Editing a nanobody against a Methylococcus UPF0250 protein

The target is UPF0250 protein GNH96_02860 from Methylococcus, or possibly one domain of it: MSLDELLDFPCEFPIKVFGSAEGGFAASVEAAVRLAAPELEEVSVTVRASGGGRFVAVTVTITASSQAQIEAIYGRIGTLPGVLMVL

The starting binder is a nanobody: QVQLVESGGGLVQAGGSLRLSCTASGRTSGIAIMAWFRQAPGKERDRVSAIFWSDGSTWYHDSVKGRFTISRDNAKNTVYLQMNSLKPEDTAVYYCAALNVTNTGFTFLELYWGQGTQVTVSS

Predicted structure:
């Protein structure tokens, strides 16, 4: 695995999380990101409704510092209830 | 497993244009990034451009900025590279790459490669 062949760190890295439109989902995603990477200062979060309002797409944009940081973030997000897909 | 197929390469005179396409098939729902790389004979493979599937944001190597444009068609799982103002130094095999994210209780990132398409720019 060599994500550093693809990216020059540090870099802007947008992660999209599809999941439940239940209240608090976007906050849970941001919390997961911050728990996985406590060194982050800037975390940009946008939310869009999907599936007739039953689902949301949460985009979290970070300044990523390493492949390990990205993997930790993806891993933590993947454990959240209500997550359908992470890009 | 993800398969990538490039097309659109060929021979073109300096100053000309080509458009490359790369279509992803297989288990494509986890593709987070698609990118173009190139490799000239006897040289290492270089990054050319990338596009994030999440928000459509793009990256370009300085040597191609203003001349090359990466774009996508989400419905077709296809990325394009529009190459304008081509120079002989752009001659290379161009490879499509995709970063796939799998999260089934364990996060797994994998980089897939196409077979490549030859671009030759004559003076």
């Amino acid at each position: 695995m060599s994500l550093d062949e693809l990216l020059d760190f540090p870099c802007e890295f947008p992660i999209k999380v599809f999941g439940s439109a239940e209240g608090g989902f976007a906050a849970s995603v941001e919390a997961a990101v911050r728990l996985a990477a406590p060194e982050l200062e800037e975390v940009s979060v946008t939310v869009r409704a999907s599936g007739g309002g039953r689902f949301v797409a949460v985009t979290v944009t970070i300044t990523a510092s390493s492949q390990a940081q990205i993997e930790a973030i993806y891993g933590r997000i993947g454990t959240l209830p209500g997550v359908l897909m992470v890009l | 497993q993800v398969q990538l197929v490039e097309s659109g390469g060929g021979l073109v005179q300096a100053g000309g244009s080509l458009r490359l396409s790369c279509t992803a098939s297989g288990r494509t729902s986890g593709i987070a990034i698609m990118a173009w790389f190139r490799q000239a004979p006897g040289k290492e493979r270089d990054r050319v451009s990338a596009i994030f599937w999440s928000d459509g944001s793009t990256w370009y190597h300085d040597s191609v900025k203003g001349r090359f444009t990466i774009s996508r068609d989400n419905a077709k799982n296809t990325v394009y590279l529009q190459m304008n103002s081509l120079k002989p130094e752009d001659t290379a095999v161009y490879y499509c790459a995709a970063l796939n994210v799998t999260n089934t209780g364990f996060t797994f990132l994998e980089l897939y490669w196409g077979q490549g398409t030859q671009v030759t720019v004559s003076s």

Residues are numbered sequentially along each chain, not by an antibody scheme. All structures and binding effects here are computed, and none is measured.

The site spans the target's N-terminal loop (M1 to D8), strands carrying F13, P14, K16 and M85 to L87, and a helix carrying E71 and Y74. The binder's framework meets the loop, with R45 and R47 forming salt bridges to target E5 and D8. CDR1 and CDR2 rest mainly on the strands, while CDR3 reaches the helix and the loop.

Q: What does F52T/S57L do in CDR2?

A: Predicted affinity is far lower, and the mutant has no reliable pose. Binder F52 lies against target F13 and P14, whereas S57 only grazes P14. A small, polar threonine probably cannot replace the ring, though the two effects are inseparable.

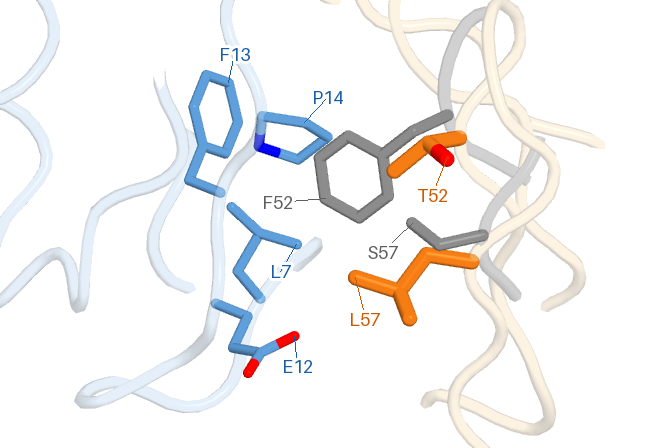
F52T/S57L near target F13 and P14, with old side chains gray, new ones orange and target residues blue. In every panel, a dashed line is a polar contact in that particular model; the discussion ignores those that don't recur across predictions.

Q: How does V101A/L111P fare in CDR3?

A: The predicted effect is strongly negative, with no dependable placement on the target. Alanine shortens a side chain that rests on target Y74. L111 only brushes the target's N-terminal loop, but proline may distort the binder's backbone.

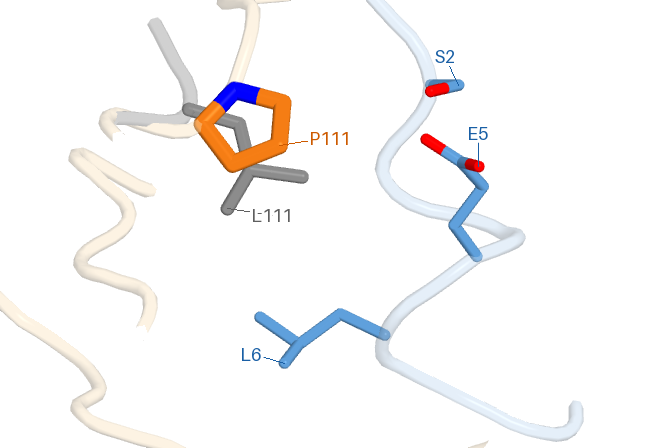
L111P, laid onto the earlier pose, near target S2, E5 and L6.

Q: What about S29F/T107D?

A: Predicted affinity drops sharply, and the complex is uncertain. In CDR1, S29 skims target M85 and L87. In CDR3, T107 leans on target Y74, where aspartate may be unwelcome beside an aromatic face and the acidic target E71.

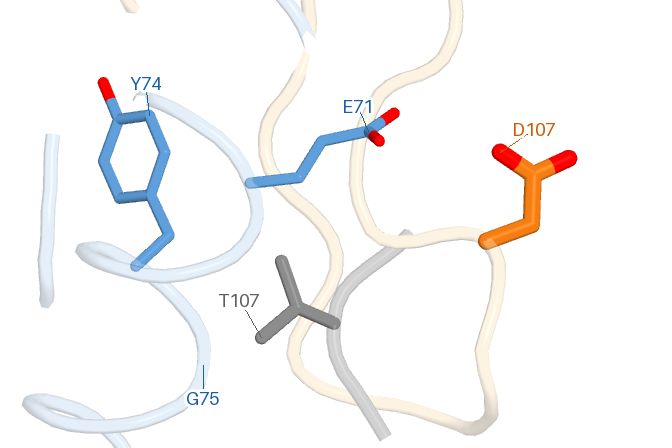
T107D, laid onto the earlier pose, near target E71, Y74 and G75.

Q: What follows from A32M/F52W/L109Q?

A: The predicted effect is very negative, and no convincing pose emerges. A32 touches target L87, F52 covers target F13 and P14, and L109 meets target M1, E71 and Y74. Tryptophan may crowd its spot, or glutamine may weaken a nonpolar contact.

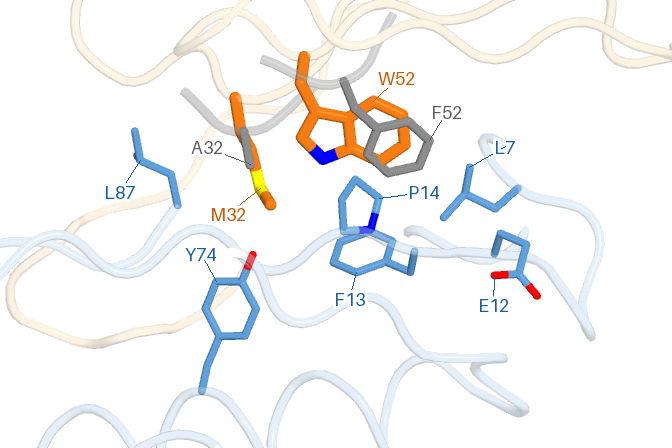
F52W and A32M near target F13, P14, Y74 and L87.

Q: How does G30I/S54M compare?

A: Its predicted affinity is much lower, without a trustworthy pose. G30 hardly reaches target L87, but S54 hydrogen-bonds to the backbone of target P14 and, through its own backbone, to target K16. Methionine has no hydroxyl and may be too long for this close approach.

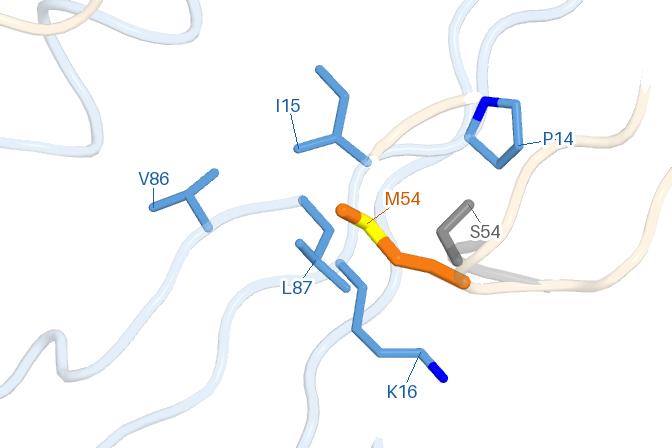
S54M, laid onto the earlier pose, near target P14, K16 and L87.

Q: What happens with A35S/F52L/D55S/L99M?

A: The predicted effect is heavily negative, leaving the pose unresolved. A35 grazes target L6, L99 sits on target L3 and L6, and F52 and D55 both meet target P14. Losing the F52 ring is one plausible cause among several.

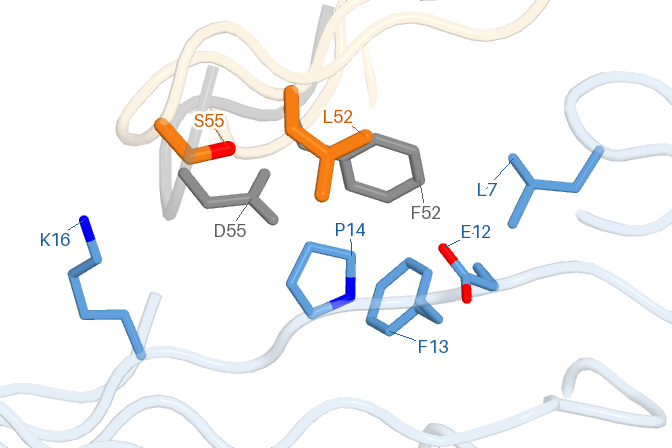
F52L and D55S near target F13, P14 and K16.

Q: What does D55S/V101W/T107S/E110P do?

A: Predicted affinity is lower, and the binder shifts. S55 still meets target P14, and W101 keeps target Y74 while hydrogen-bonding to the target V86 backbone. S107 slips off Y74, and P110 gives up a faint contact with target M1.

Binder F106 and F108 gain contacts, but A32 leaves target L87, I33 leaves target F13, and S54 loses its bond to P14. The bulky tryptophan may pull the binder off the strands.

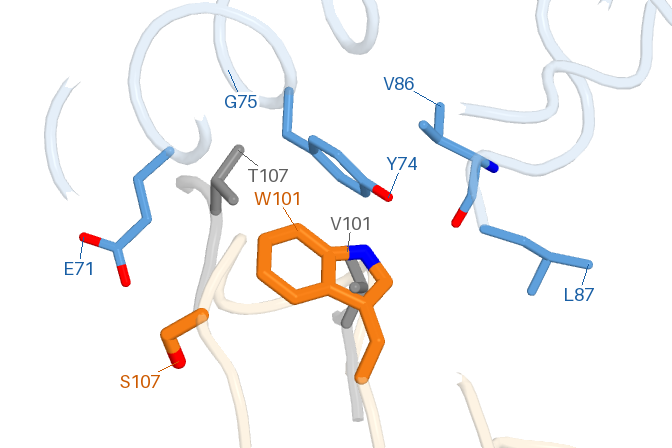
V101W and T107S near target E71, Y74 and V86.

Q: And S29F/G30S/D55G/N100D?

A: The predicted effect is negative. F29 settles on target M85, S30 grazes target L87, G55 loses target P14, and position 100 stays out of contact. Binder N103 and W113 gain contacts, but A32 leaves L87, and the bonds from R47 to target D4 and S54 to P14 disappear. Removing the side chain at 55 may loosen CDR2.

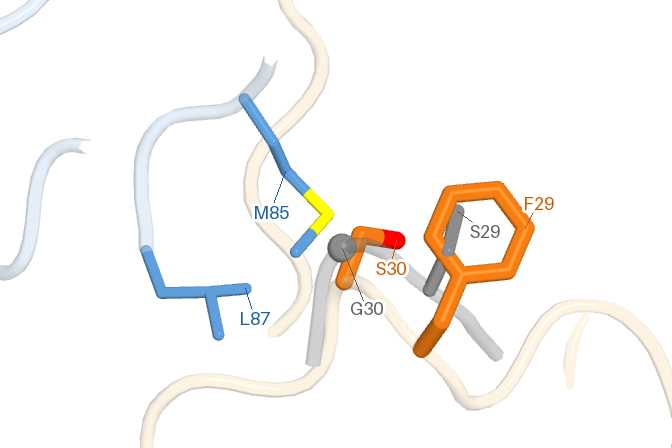
S29F and G30S near target M85 and L87.

Q: What comes of N103L/F108L in CDR3?

A: Predicted affinity is higher, making this the best design so far, and both edits carry forward. N103 only brushes target Y74 and G78, whereas L103 packs against target V86. Pairing two nonpolar side chains plausibly helps, although position 108, which has no steady contact either way, could contribute indirectly.

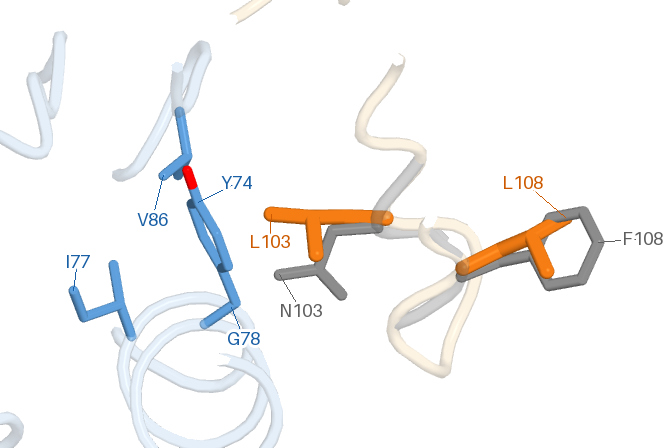
N103L and F108L with target Y74, G78 and V86.

Q: How does S29Q/V101T/L109F fare on this new background?

A: The predicted effect is strongly negative. Q29 still skims the target, T101 adds a bond to the target V86 backbone, and F109 extends from target E71 and Y74 to L3 and I70. Binder L108 also reaches E71, but T107 loses Y74 and a bond to the target G75 backbone. The larger ring may displace T107 from the helix.

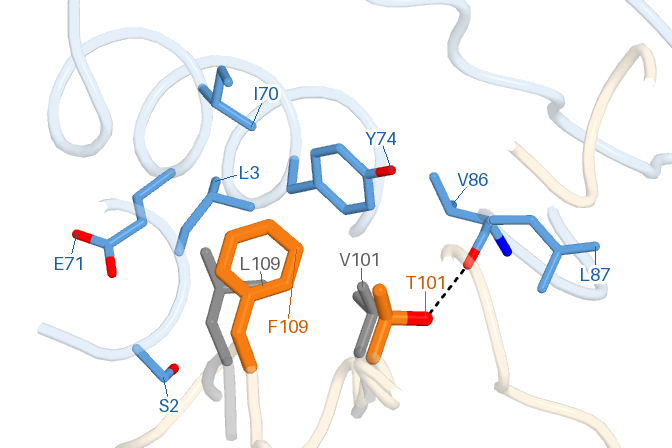
L109F and V101T near target L3, I70, Y74 and V86.

Q: What about F52L/D55P/T107R/L109Y?

A: Predicted affinity falls steeply, and the binder cannot be placed with confidence. The edits disturb two areas: F52 and D55 on target P14, and T107 and L109 on target Y74. A lost ring, a stiffened loop or crowding at the helix could each matter.

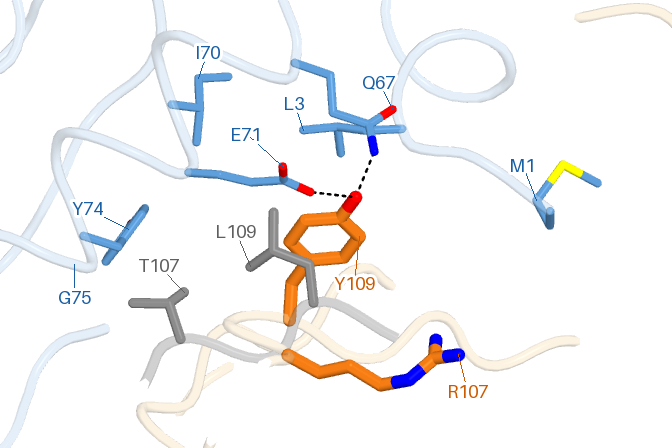
L109Y and T107R near target E71, Y74 and G75.

Q: What does S54G/L103D/L111M do?

A: The predicted effect is very negative, with no credible pose. Glycine removes the hydroxyl that likely bonds to target P14, and aspartate replaces the leucine on nonpolar target V86 with a charge. Either seems costlier than changing the lightly engaged L111.

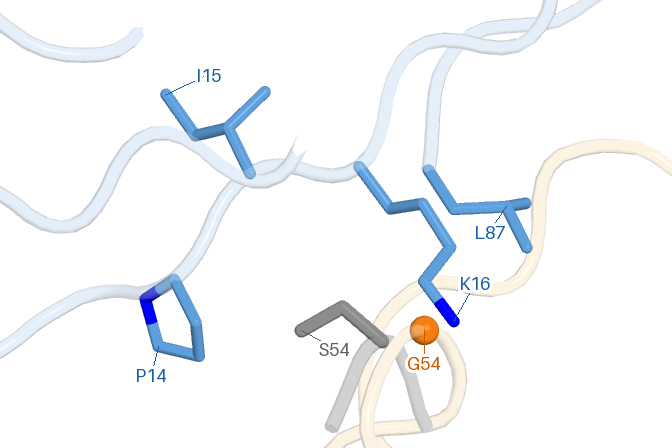
S54G near target P14, K16 and L87.

Q: How does I33T/S54N/S57T compare?

A: Predicted affinity is far lower, and the pose is doubtful. I33 in CDR1 nestles against target L6, L7 and F13, a greasy patch that probably suits threonine less. Asparagine may not reproduce the S54 bond to target P14, a residue S57 only brushes.

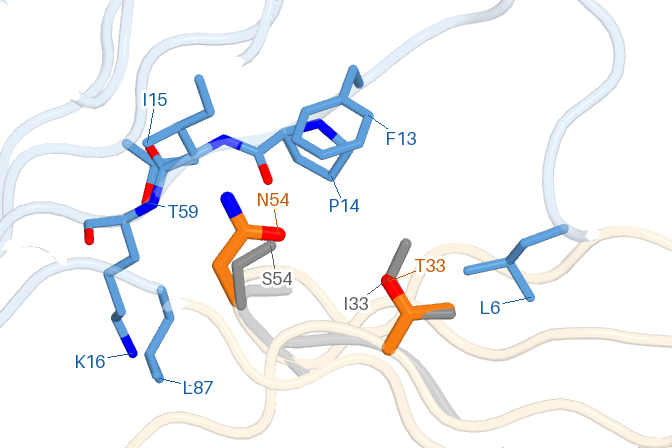
I33T and S54N, laid onto the earlier pose, near target L6, F13 and P14.

Q: What follows from L99D/L103I?

A: The predicted effect is sharply negative, with no settled complex. Burying aspartate where L99 meets target L3 and L6 is the likelier problem. Isoleucine keeps position 103 nonpolar, though its different branching might fit target V86 poorly.

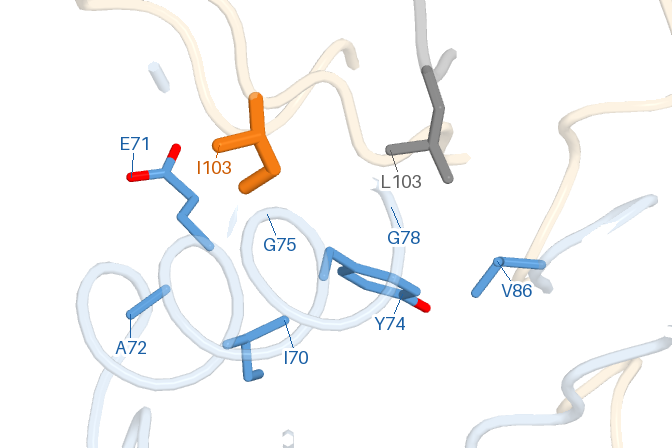
L103I, laid onto the earlier pose, near target Y74, G78 and V86.

Q: And D55S/L103D/T107S?

A: Predicted affinity is much lower, and the placement is unreliable. The original side chains meet target P14, V86 and Y74, respectively. The charge at 103 and the loss of threonine's methyl group at 107 may both weaken nonpolar packing.

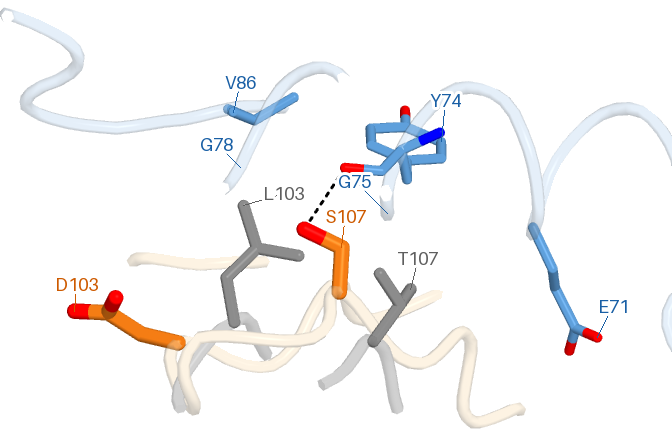
T107S and L103D near target Y74, G75 and V86.

Q: What happens with W53F/N100A/E110R?

A: The predicted effect is strongly positive, so all three edits join the best design so far. F53 in CDR2 just brushes target L87, while A100 and R110 in CDR3 have no steady contact. Binder V101 gains target V86, R47 moves its backbone bond from target L7 to L6, and T107 loses its bond to target G75.

These contacts do not explain so large a gain. Loop shape may matter, as may a more positive charge facing an acidic target.

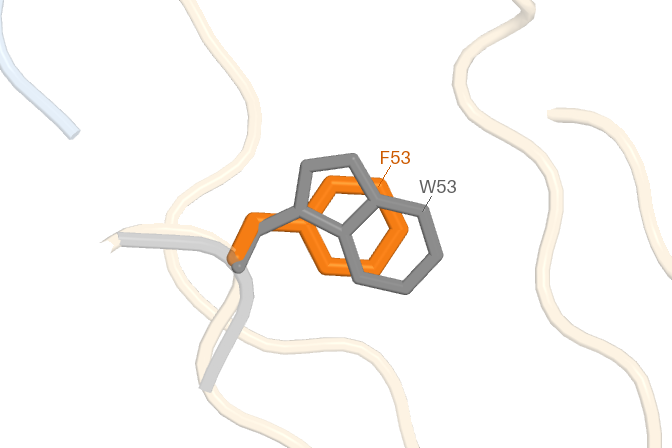
W53F, with no target residue close enough to be drawn.

Q: What does G30S/V101I/L103D do from there?

A: Predicted affinity is far lower. S30 loses a faint touch on the target, I101 keeps target Y74 but trades V86 for L87, and D103 has no steady partner. Both CDR3 contacts with V86 are gone, which suggests that nonpolar cover there matters.

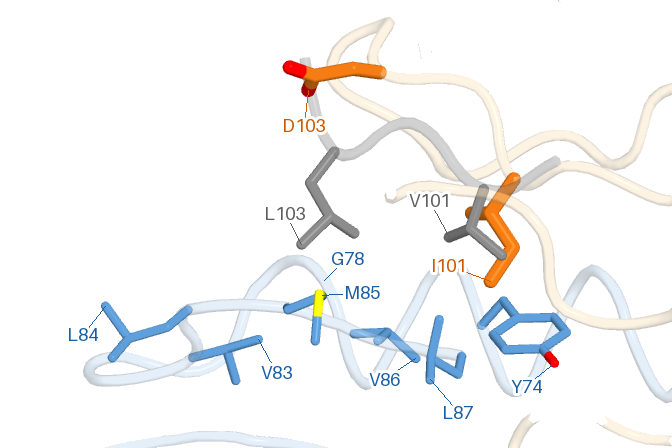
V101I and L103D near target Y74, V86 and L87.

Q: What comes of S29F/G30S/A32I/D55I?

A: The predicted effect is positive, and all four edits are kept. Where A32 meets only target L87, I32 also reaches target F13 and Y74. I55 retains target P14, S30 grazes the target, and F29 has no steady contact. Binder S54 gains L87 and T107 gains target G75, while I33 leaves F13 and S54 lets go of P14.

S29F/G30S also appears in an earlier mutant with lower predicted affinity. That points tentatively to the isoleucines, although the background differs too.

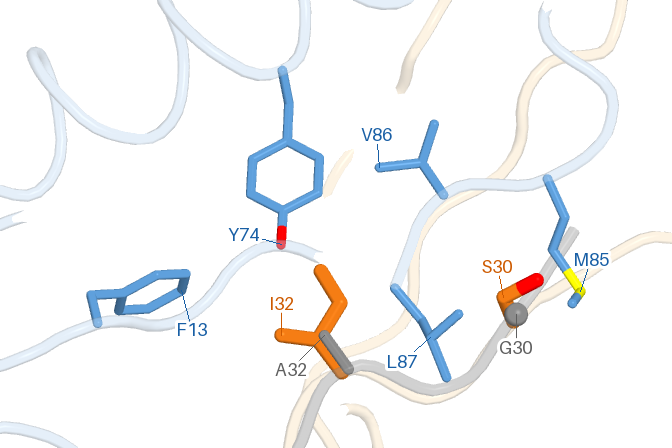
A32I and G30S near target F13, Y74 and L87.

The best design overall carries S29F/G30S/A32I/W53F/D55I/N100A/N103L/F108L/E110R, with a confidently modelled interface and far higher predicted affinity than the start: QVQLVESGGGLVQAGGSLRLSCTASGRTFSIIIMAWFRQAPGKERDRVSAIFFSIGSTWYHDSVKGRFTISRDNAKNTVYLQMNSLKPEDTAVYYCAALAVTLTGFTLLRLYWGQGTQVTVSS

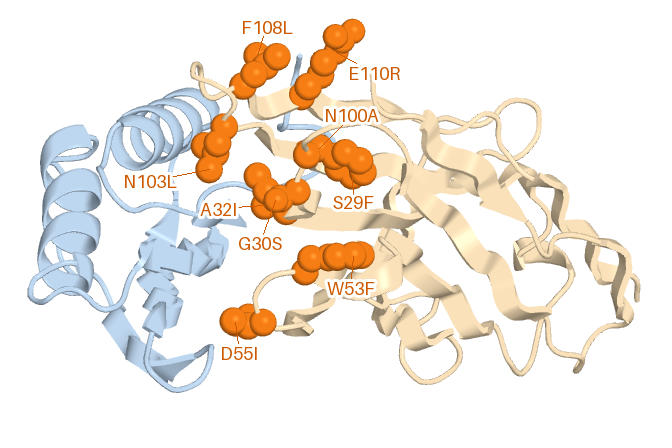
The whole final complex, with the target pale blue, the binder pale orange and side chains that differ from the start as orange spheres.

For this target, the predictions favor broad nonpolar cover with a few polar anchors. Binder I33, F37 and L99 gather around target L6, and the aromatic F52 covers target F13 and P14, with I55 alongside. Medium aliphatic side chains suit position 32, between target F13, Y74 and L87, and position 103, on target V86. T107 and L109 hold the helix at target Y74, while R110 and L111 meet target M1. Binder R47 supplies a salt bridge to target D8, and the small S54 a backbone bond to target K16.

The predictions weigh against aspartate at 99, 103 or 107, replacing F52 or S54, and larger rings at 101 or 109. Because every mutant combines edits, these preferences remain inferences. They also suggest that extra contacts can cost existing ones, and that positions with little direct contact, such as 53, 100 and 110, deserve attention.